The target was an MmcQ-like protein from Alteromonadales.

Target sequence: MNYEELKAYLLAKPFATLDFPFGDDVSVFKVKNKMFALVGTRNNVMMINLKCDPDEAAALCDIYSAITPGYHMDKKHWISLYFDGSVADSETMRLIDNSFNLVISKLSKKEQLSIRLLNHVT

Starting minibinder: GPLEELKRLKKLFAEKKIPYKEAVKKVAEAAKELLRLVEEGKVKQPPEFKKVVKNLVKYVEEVGDDEEEEFLAYLLMYVAKLNELDEEYKRQ

The predicted pose of the binder on its target:
């Protein structure tokens, strides 16, 4: 999966926005002003930071050498996934969906309803 | 200086050694001081550094009481980026 494909998938999430608070080399994807994905490059490899359930984060780090505790993120609740070809795109998409859902679960009930209604209106 | 203060505050907050409201206030104070010094030419840095400090100042002025987890994520990233730019500049 390249950057443009990744960006398109992330921006397809309801109310997703793209911002560059840390400079042009780091793409920050937000839902209702809350970060759910951060895309950058480390050691010339594209990487994504995603929010993750702590137990699953620990398991993923054991399973995949390309998945580590969040780089410059809260390491308990965030992972870094490196696009080195070892993680299937379907797994990456699942982890993106999980990050988005974790972030929206903390929003107000009103905001969660808006997201659910938008998902049913295509 | 203020950059070192931001690094100190990041560590203290990440370690749960200062409460959220105190951390926001102190980070805002340090970020505003850093911006002032950069704008006055008393701290020499590339233009990107100034832009990132401005973004940090705007962020801490807008962050709400129920955004503690988000604040930690942003603080970690802002301090990491500013330190990266500072290290890069000093190597030139």
């Amino acid at each position: 999966m390249n950057y443009e494909e990744l960006k398109a998938y992330l921006l397809a999430k309801p109310f997703a926005t793209l911002d560059f608070p840390f400079g042009d080399d780091v793409s920050v994807f937000k839902v209702k002003n809350k970060m759910f994905a951060l895309v950058g490059t480390r050691n010339n490899v594209m990487m994504i930071n995603l929010k993750c359930d702590p137990d699953e984060a620990a398991a993923l780090c054991d399973i995949y050498s390309a998945i580590t505790p969040g780089y410059h993120m809260d390491k308990k609740h965030w992972i870094s996934l490196y696009f080195d070809g070892s993680v299937a795109d379907s797994e990456t998409m699942r982890l993106i969906d999980n990050s988005f859902n974790l972030v929206i679960s903390k929003l107000s009930k009103k905001e969660q309803l808006s997201i659910r209604l938008l998902n049913h209106v295509t | 200086g203020p950059l070192e203060e931001l690094k100190r505050l990041k560590k203290l907050f990440a370690e749960k050694k200062i409460p959220y409201k105190e951390a926001v206030k102190k980070v805002a104070e340090a970020a505003k001081e850093l911006l002032r010094l950069v704008e006055e030419g008393k701290v020499k840095q590339p233009p990107e550094f100034k832009k990132v400090v401005k973004n940090l100042v705007k962020y801490v002025e807008e962050v709400g009481d129920d955004e503690e987890e988000e604040f930690l994520a942003y603080l970690l990233m802002y301090v990491a980026k500013l330190n990266e730019l500072d290290e890069e500049y000093k190597r030139q």

All structures and binding outcomes here were computed, and none was measured in an experiment.

The first design carried the binder substitution A80L and was predicted to bind more weakly than the start. Alanine and leucine both lay against the target's H72 from this position in helix 4, so the extra bulk found no new partner and may have been hard to accommodate.

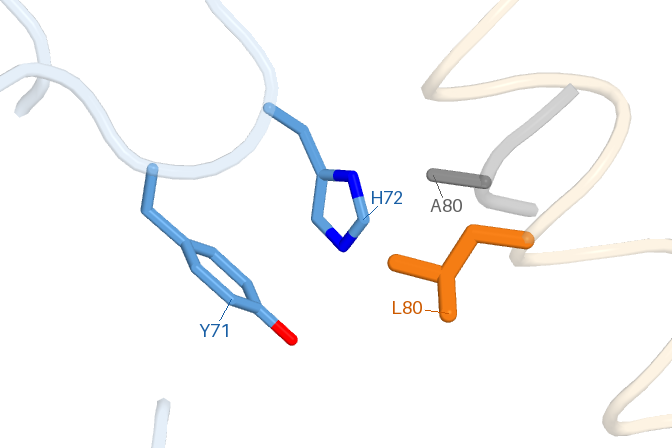
A80L near Y71 and H72, with the old side chain in gray, the new one in orange and these target residues in blue. The close-ups each come from a single predicted structure, whose polar contacts are dashed; the text follows the consensus of the predictions, so the two can differ.

N55D, in helix 3, also weakened predicted binding. The asparagine had hydrogen-bonded to the backbone of target P21, whereas aspartate, which lacks an amide donor, only grazed it. Binder Y78 also lost contact with P21, and binder K81 lost its salt bridge to target D25.

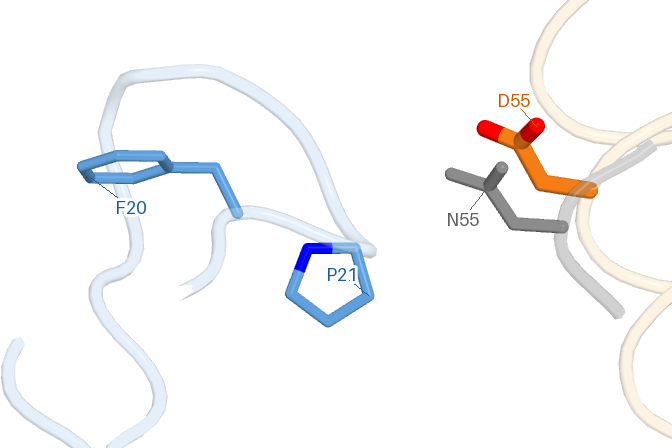
N55D beside the target's F20 and P21.

With Y74L, in helix 4, the binder was predicted to bind worse. Tyrosine had spanned target P21, F22 and M35, while leucine kept only M35, and binder E70 lost its hydrogen bond to the M35 backbone. A new contact between binder V52 and target F22 apparently could not replace the broad aromatic ring.

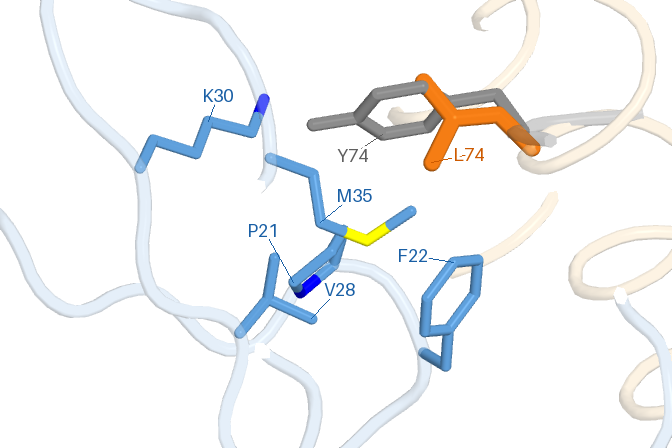
Y74L among target residues including P21, F22 and M35.

The loop substitution E67I gave weaker predicted binding than the start. Glutamate had formed a salt bridge with target K34, which the uncharged isoleucine hardly reached. Losing that charge pair was the likely cost, though binder Y74 also slipped off target P21.

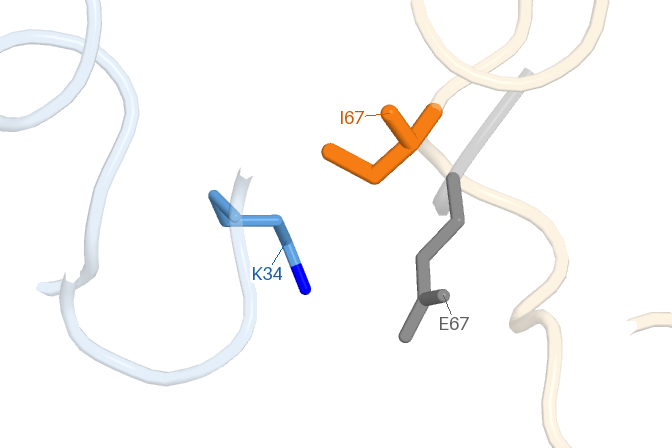
E67I next to target K34.

Y78H, in helix 4, was predicted to bind worse as well. Tyrosine had covered target P21 and F22, but the smaller, more polar histidine held only F22. Contacts appeared elsewhere, including binder E69 with target H77, yet they seemingly did not make up for the reduced coverage.

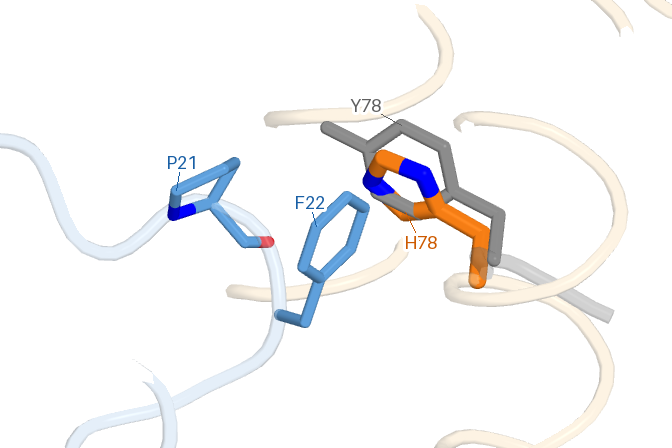
Y78H with the target's P21 and F22.

Predicted binding weakened with E70I, near the start of helix 4. Glutamate had rested against target K34 and hydrogen-bonded to the backbone of target M35. Isoleucine, unable to make that bond, met target W78 instead. Binder Y74, L76 and A80 each lost contact with a target partner, suggesting that E70 helped position the helix.

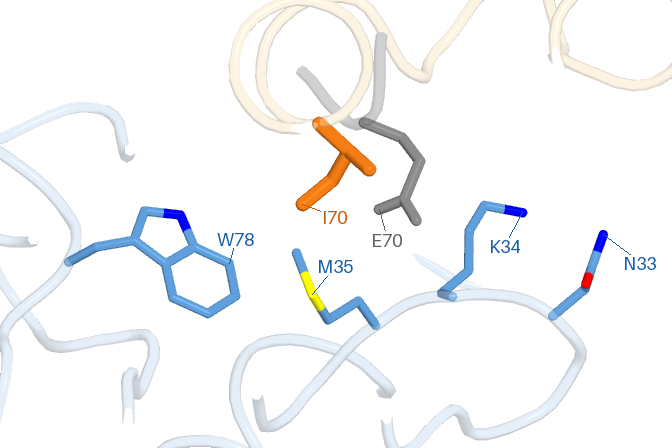
E70I amid target N33, K34, M35 and W78.

V52M, in helix 3, left predicted binding about the same. Valine had only skimmed target F22 and G23, and the longer methionine settled against F22. That added contact brought no clear benefit, so the starting design remained the current lead.

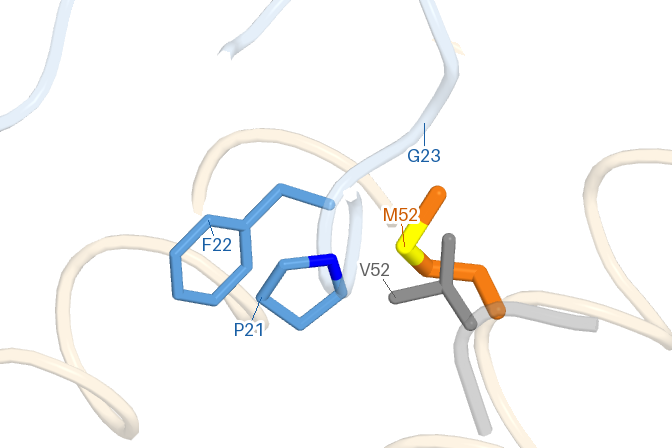
V52M near target P21, F22 and G23.

A80G was predicted to bind far more tightly. Where alanine had leaned on target H72, glycine hydrogen-bonded to it through its own backbone. Binder L76 also reached target D74, and binder E84 gained a hydrogen bond to target Y71. Removing the methyl group probably let helix 4 approach more closely, which would also fit the earlier result with leucine. This design became the current lead, and the following designs were built on it.

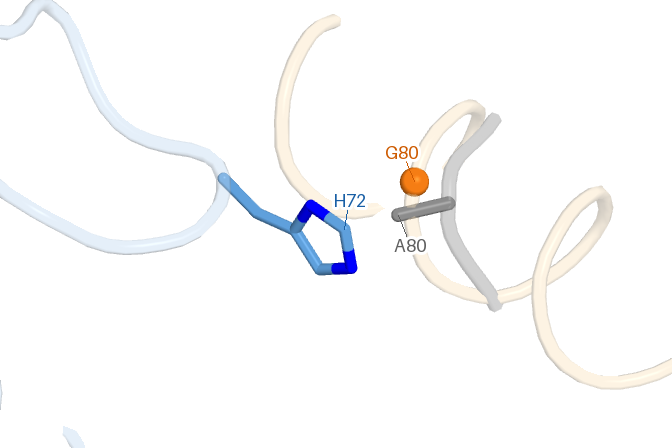
A80G beside target H72.

Against the new lead, L76T in helix 4 was predicted to bind much worse. Leucine had lain across target M73 and D74, while threonine contacted H72 and M73. The shorter, more polar side chain probably covered this loop less well, even though binder E69 gained a salt bridge to target K106 and binder M77 a backbone hydrogen bond to target H72.

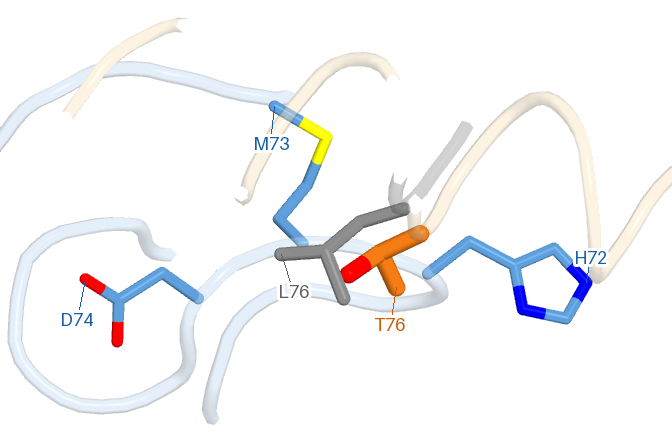
L76T with target H72, M73 and D74.

E84Q, further along helix 4, sharply weakened predicted binding. Glutamate had hydrogen-bonded to target Y71, but glutamine found no stable partner. The bond from binder G80 to target H72 disappeared too, as did the salt bridge from binder K51 to target D24. A carboxylate accepts hydrogen bonds more strongly than an amide does, and it may have anchored this end of the helix.

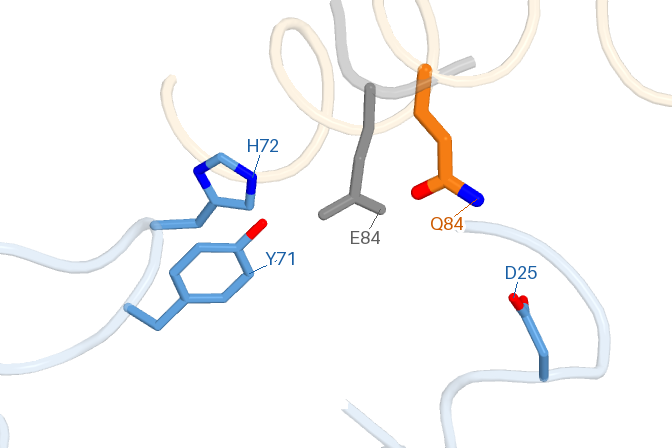
E84Q near the target's D25, Y71 and H72.

The design with G80N was predicted to bind far more weakly. Asparagine touched target H72 and still hydrogen-bonded to it, in place of glycine's backbone bond. Simply having a hydrogen bond thus seemed to matter less than the close approach allowed by having no side chain.

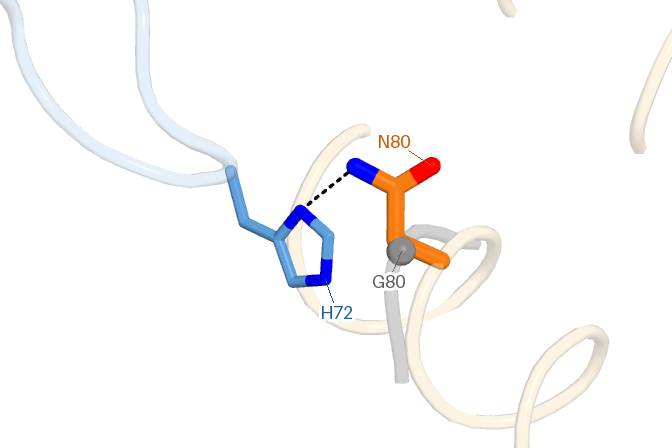
G80N next to target H72.

E70D made predicted binding worse. Aspartate stayed against target K34 and even formed a salt bridge with it, but the hydrogen bond to the backbone of target M35 was gone. Isoleucine had lost the same bond, suggesting that this position needed glutamate's reach as well as its carboxylate.

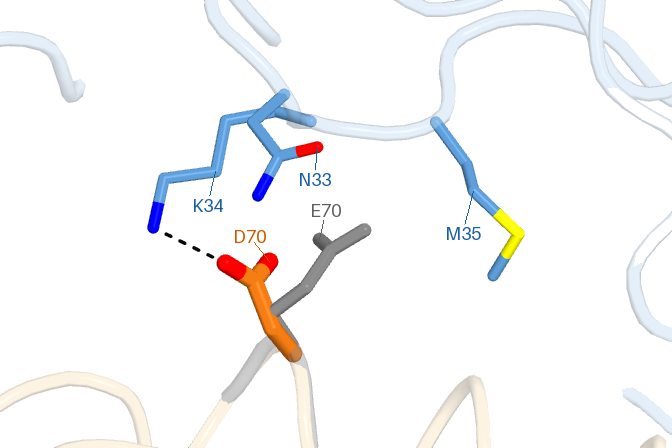
E70D alongside target N33, K34 and M35.

Predicted binding was essentially unchanged by A73G, in helix 4, and the substitution was not kept. Alanine and glycine both made only glancing contact with target M35 and M73, so the methyl group apparently contributed little. Binder E84 came to rest against target Y71 without evident effect.

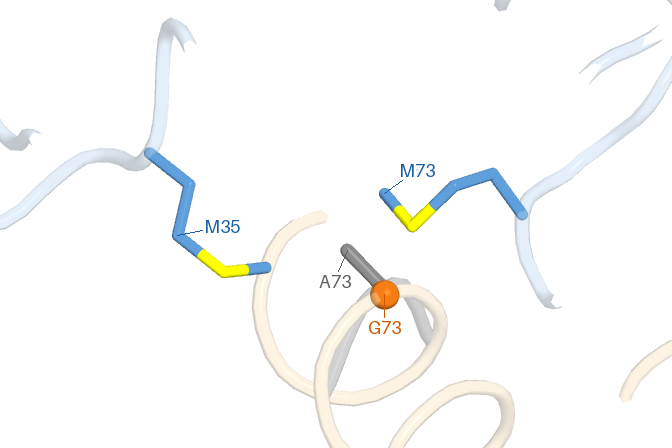
A73G near target M35 and M73.

A73I+G80K was predicted to bind much more weakly than the current lead. Isoleucine reached target M35, M73 and W78, while lysine lay against target Y71 and H72. However, glycine's backbone bond to H72 was lost, along with the bond from binder E84 to Y71. The other variants at position 80 made lysine the likelier cause, but neither substitution was tried alone.

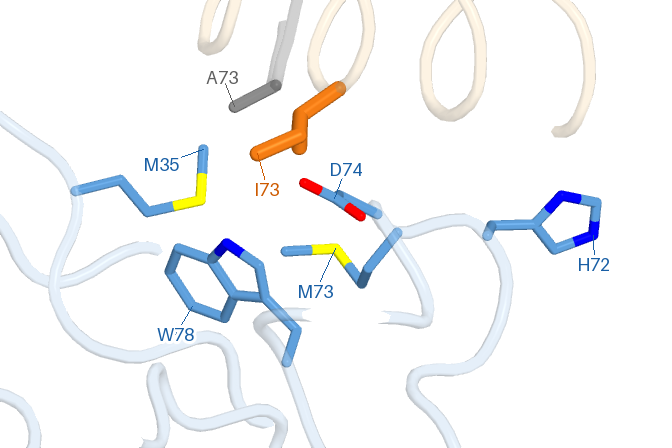
A73I, from A73I+G80K, among target residues including M35, M73 and W78.

M77L, in the middle of helix 4, led to far worse predicted binding. Leucine met the same target residues as methionine (F22, L38, H72 and M73), so those contacts alone did not explain the drop. Its branched shape may have shifted the helix, since binder G80 lost its bond to target H72 and binder L76 left target D74.

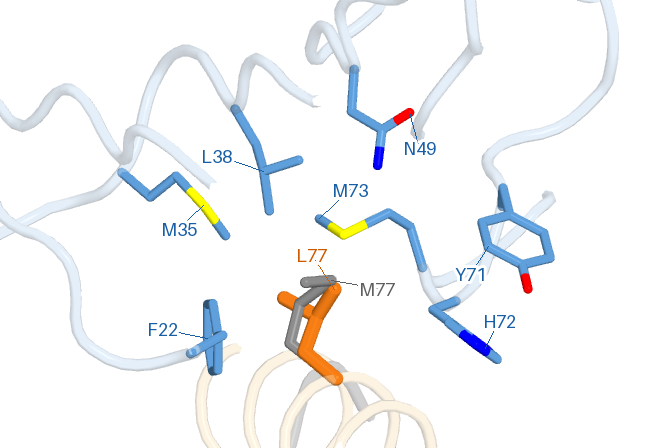
M77L with target residues including F22, L38, H72 and M73.

E48M+M77F was predicted to bind better and became the current lead. In helix 3, E48 had hydrogen-bonded to the backbone of target D24 but sat near the like-charged D25. Methionine gave up that bond and lay against D25, presumably relieving repulsion. Phenylalanine at 77 kept the old side chain's partners, added target V26 and formed a backbone-to-backbone hydrogen bond with target H72, so its flat ring may have fitted better than methionine or leucine. Binder Y78 and K81 gained hydrogen bonds to the target backbone at P21 and F22, respectively, and binder E69 paired with target K106. Because the substitutions came together, neither could be credited alone.

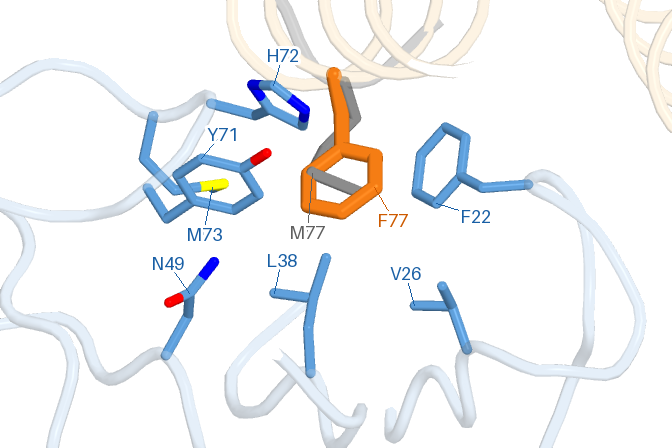
M77F, from E48M+M77F, among target residues including F22, V26, L38, H72 and M73.

With Y74F, the binder was predicted to bind about as tightly as the current lead, which stayed in place. Phenylalanine covered target P21, F22 and M35 just as tyrosine had, suggesting that the ring mattered more than the hydroxyl. Binder Y78 and K81 lost their new hydrogen bonds, while K81 regained its packing against target F22.

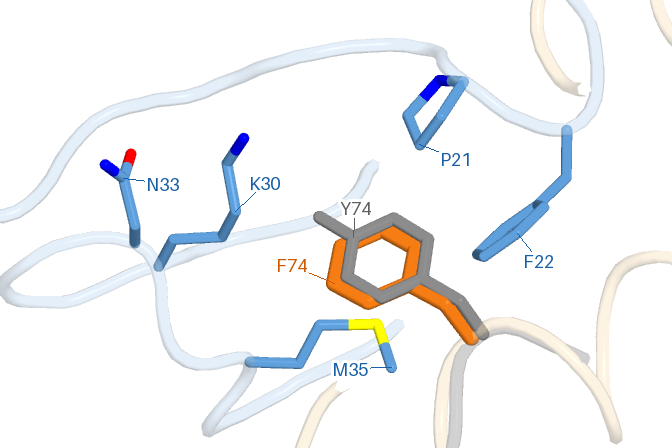
Y74F beside target residues including P21, F22 and M35.

The best design overall carried E48M+M77F+A80G and was predicted to bind far more tightly than the start, with a confidently modelled interface.

Final sequence: GPLEELKRLKKLFAEKKIPYKEAVKKVAEAAKELLRLVEEGKVKQPPMFKKVVKNLVKYVEEVGDDEEEEFLAYLLFYVGKLNELDEEYKRQ

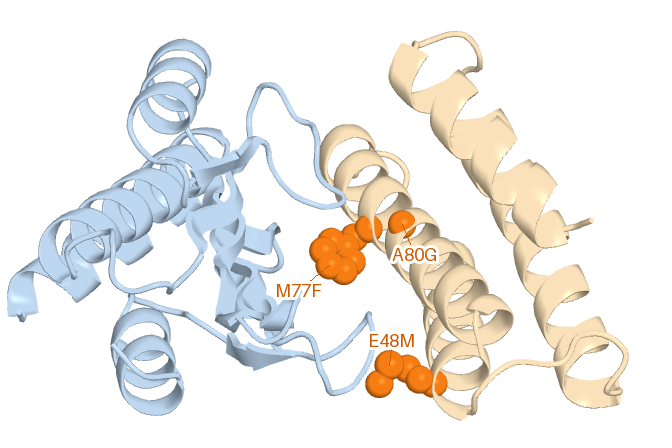
The whole final complex, with the target in pale blue, the binder in pale orange and the side chains changed from the start as orange spheres.

The predictions favored a binder that laid helix 4 closely against the target loops around F22 and H72. Aromatic rings at binder positions 74 and 78 covered target P21 and F22, with tyrosine or phenylalanine serving at 74 and tyrosine preferred over histidine at 78. Leucine suited position 76, and phenylalanine at 77 was favored together with an uncharged methionine at 48, beside target D25. Position 80 did best as glycine, leaving its backbone free to meet target H72.

Around this core, the predictions favored specific polar side chains on the binder: asparagine at 55 and glutamate at 70 for the target's backbone, glutamate at 84 for target Y71, and glutamate at 67 near target K34. They argued against a side chain at 80, leucine at 74 or 77, threonine at 76, and even the conservative-looking N55D, E70D and E84Q. Positions 52 and 73 tolerated methionine and glycine, respectively, with no clear predicted gain.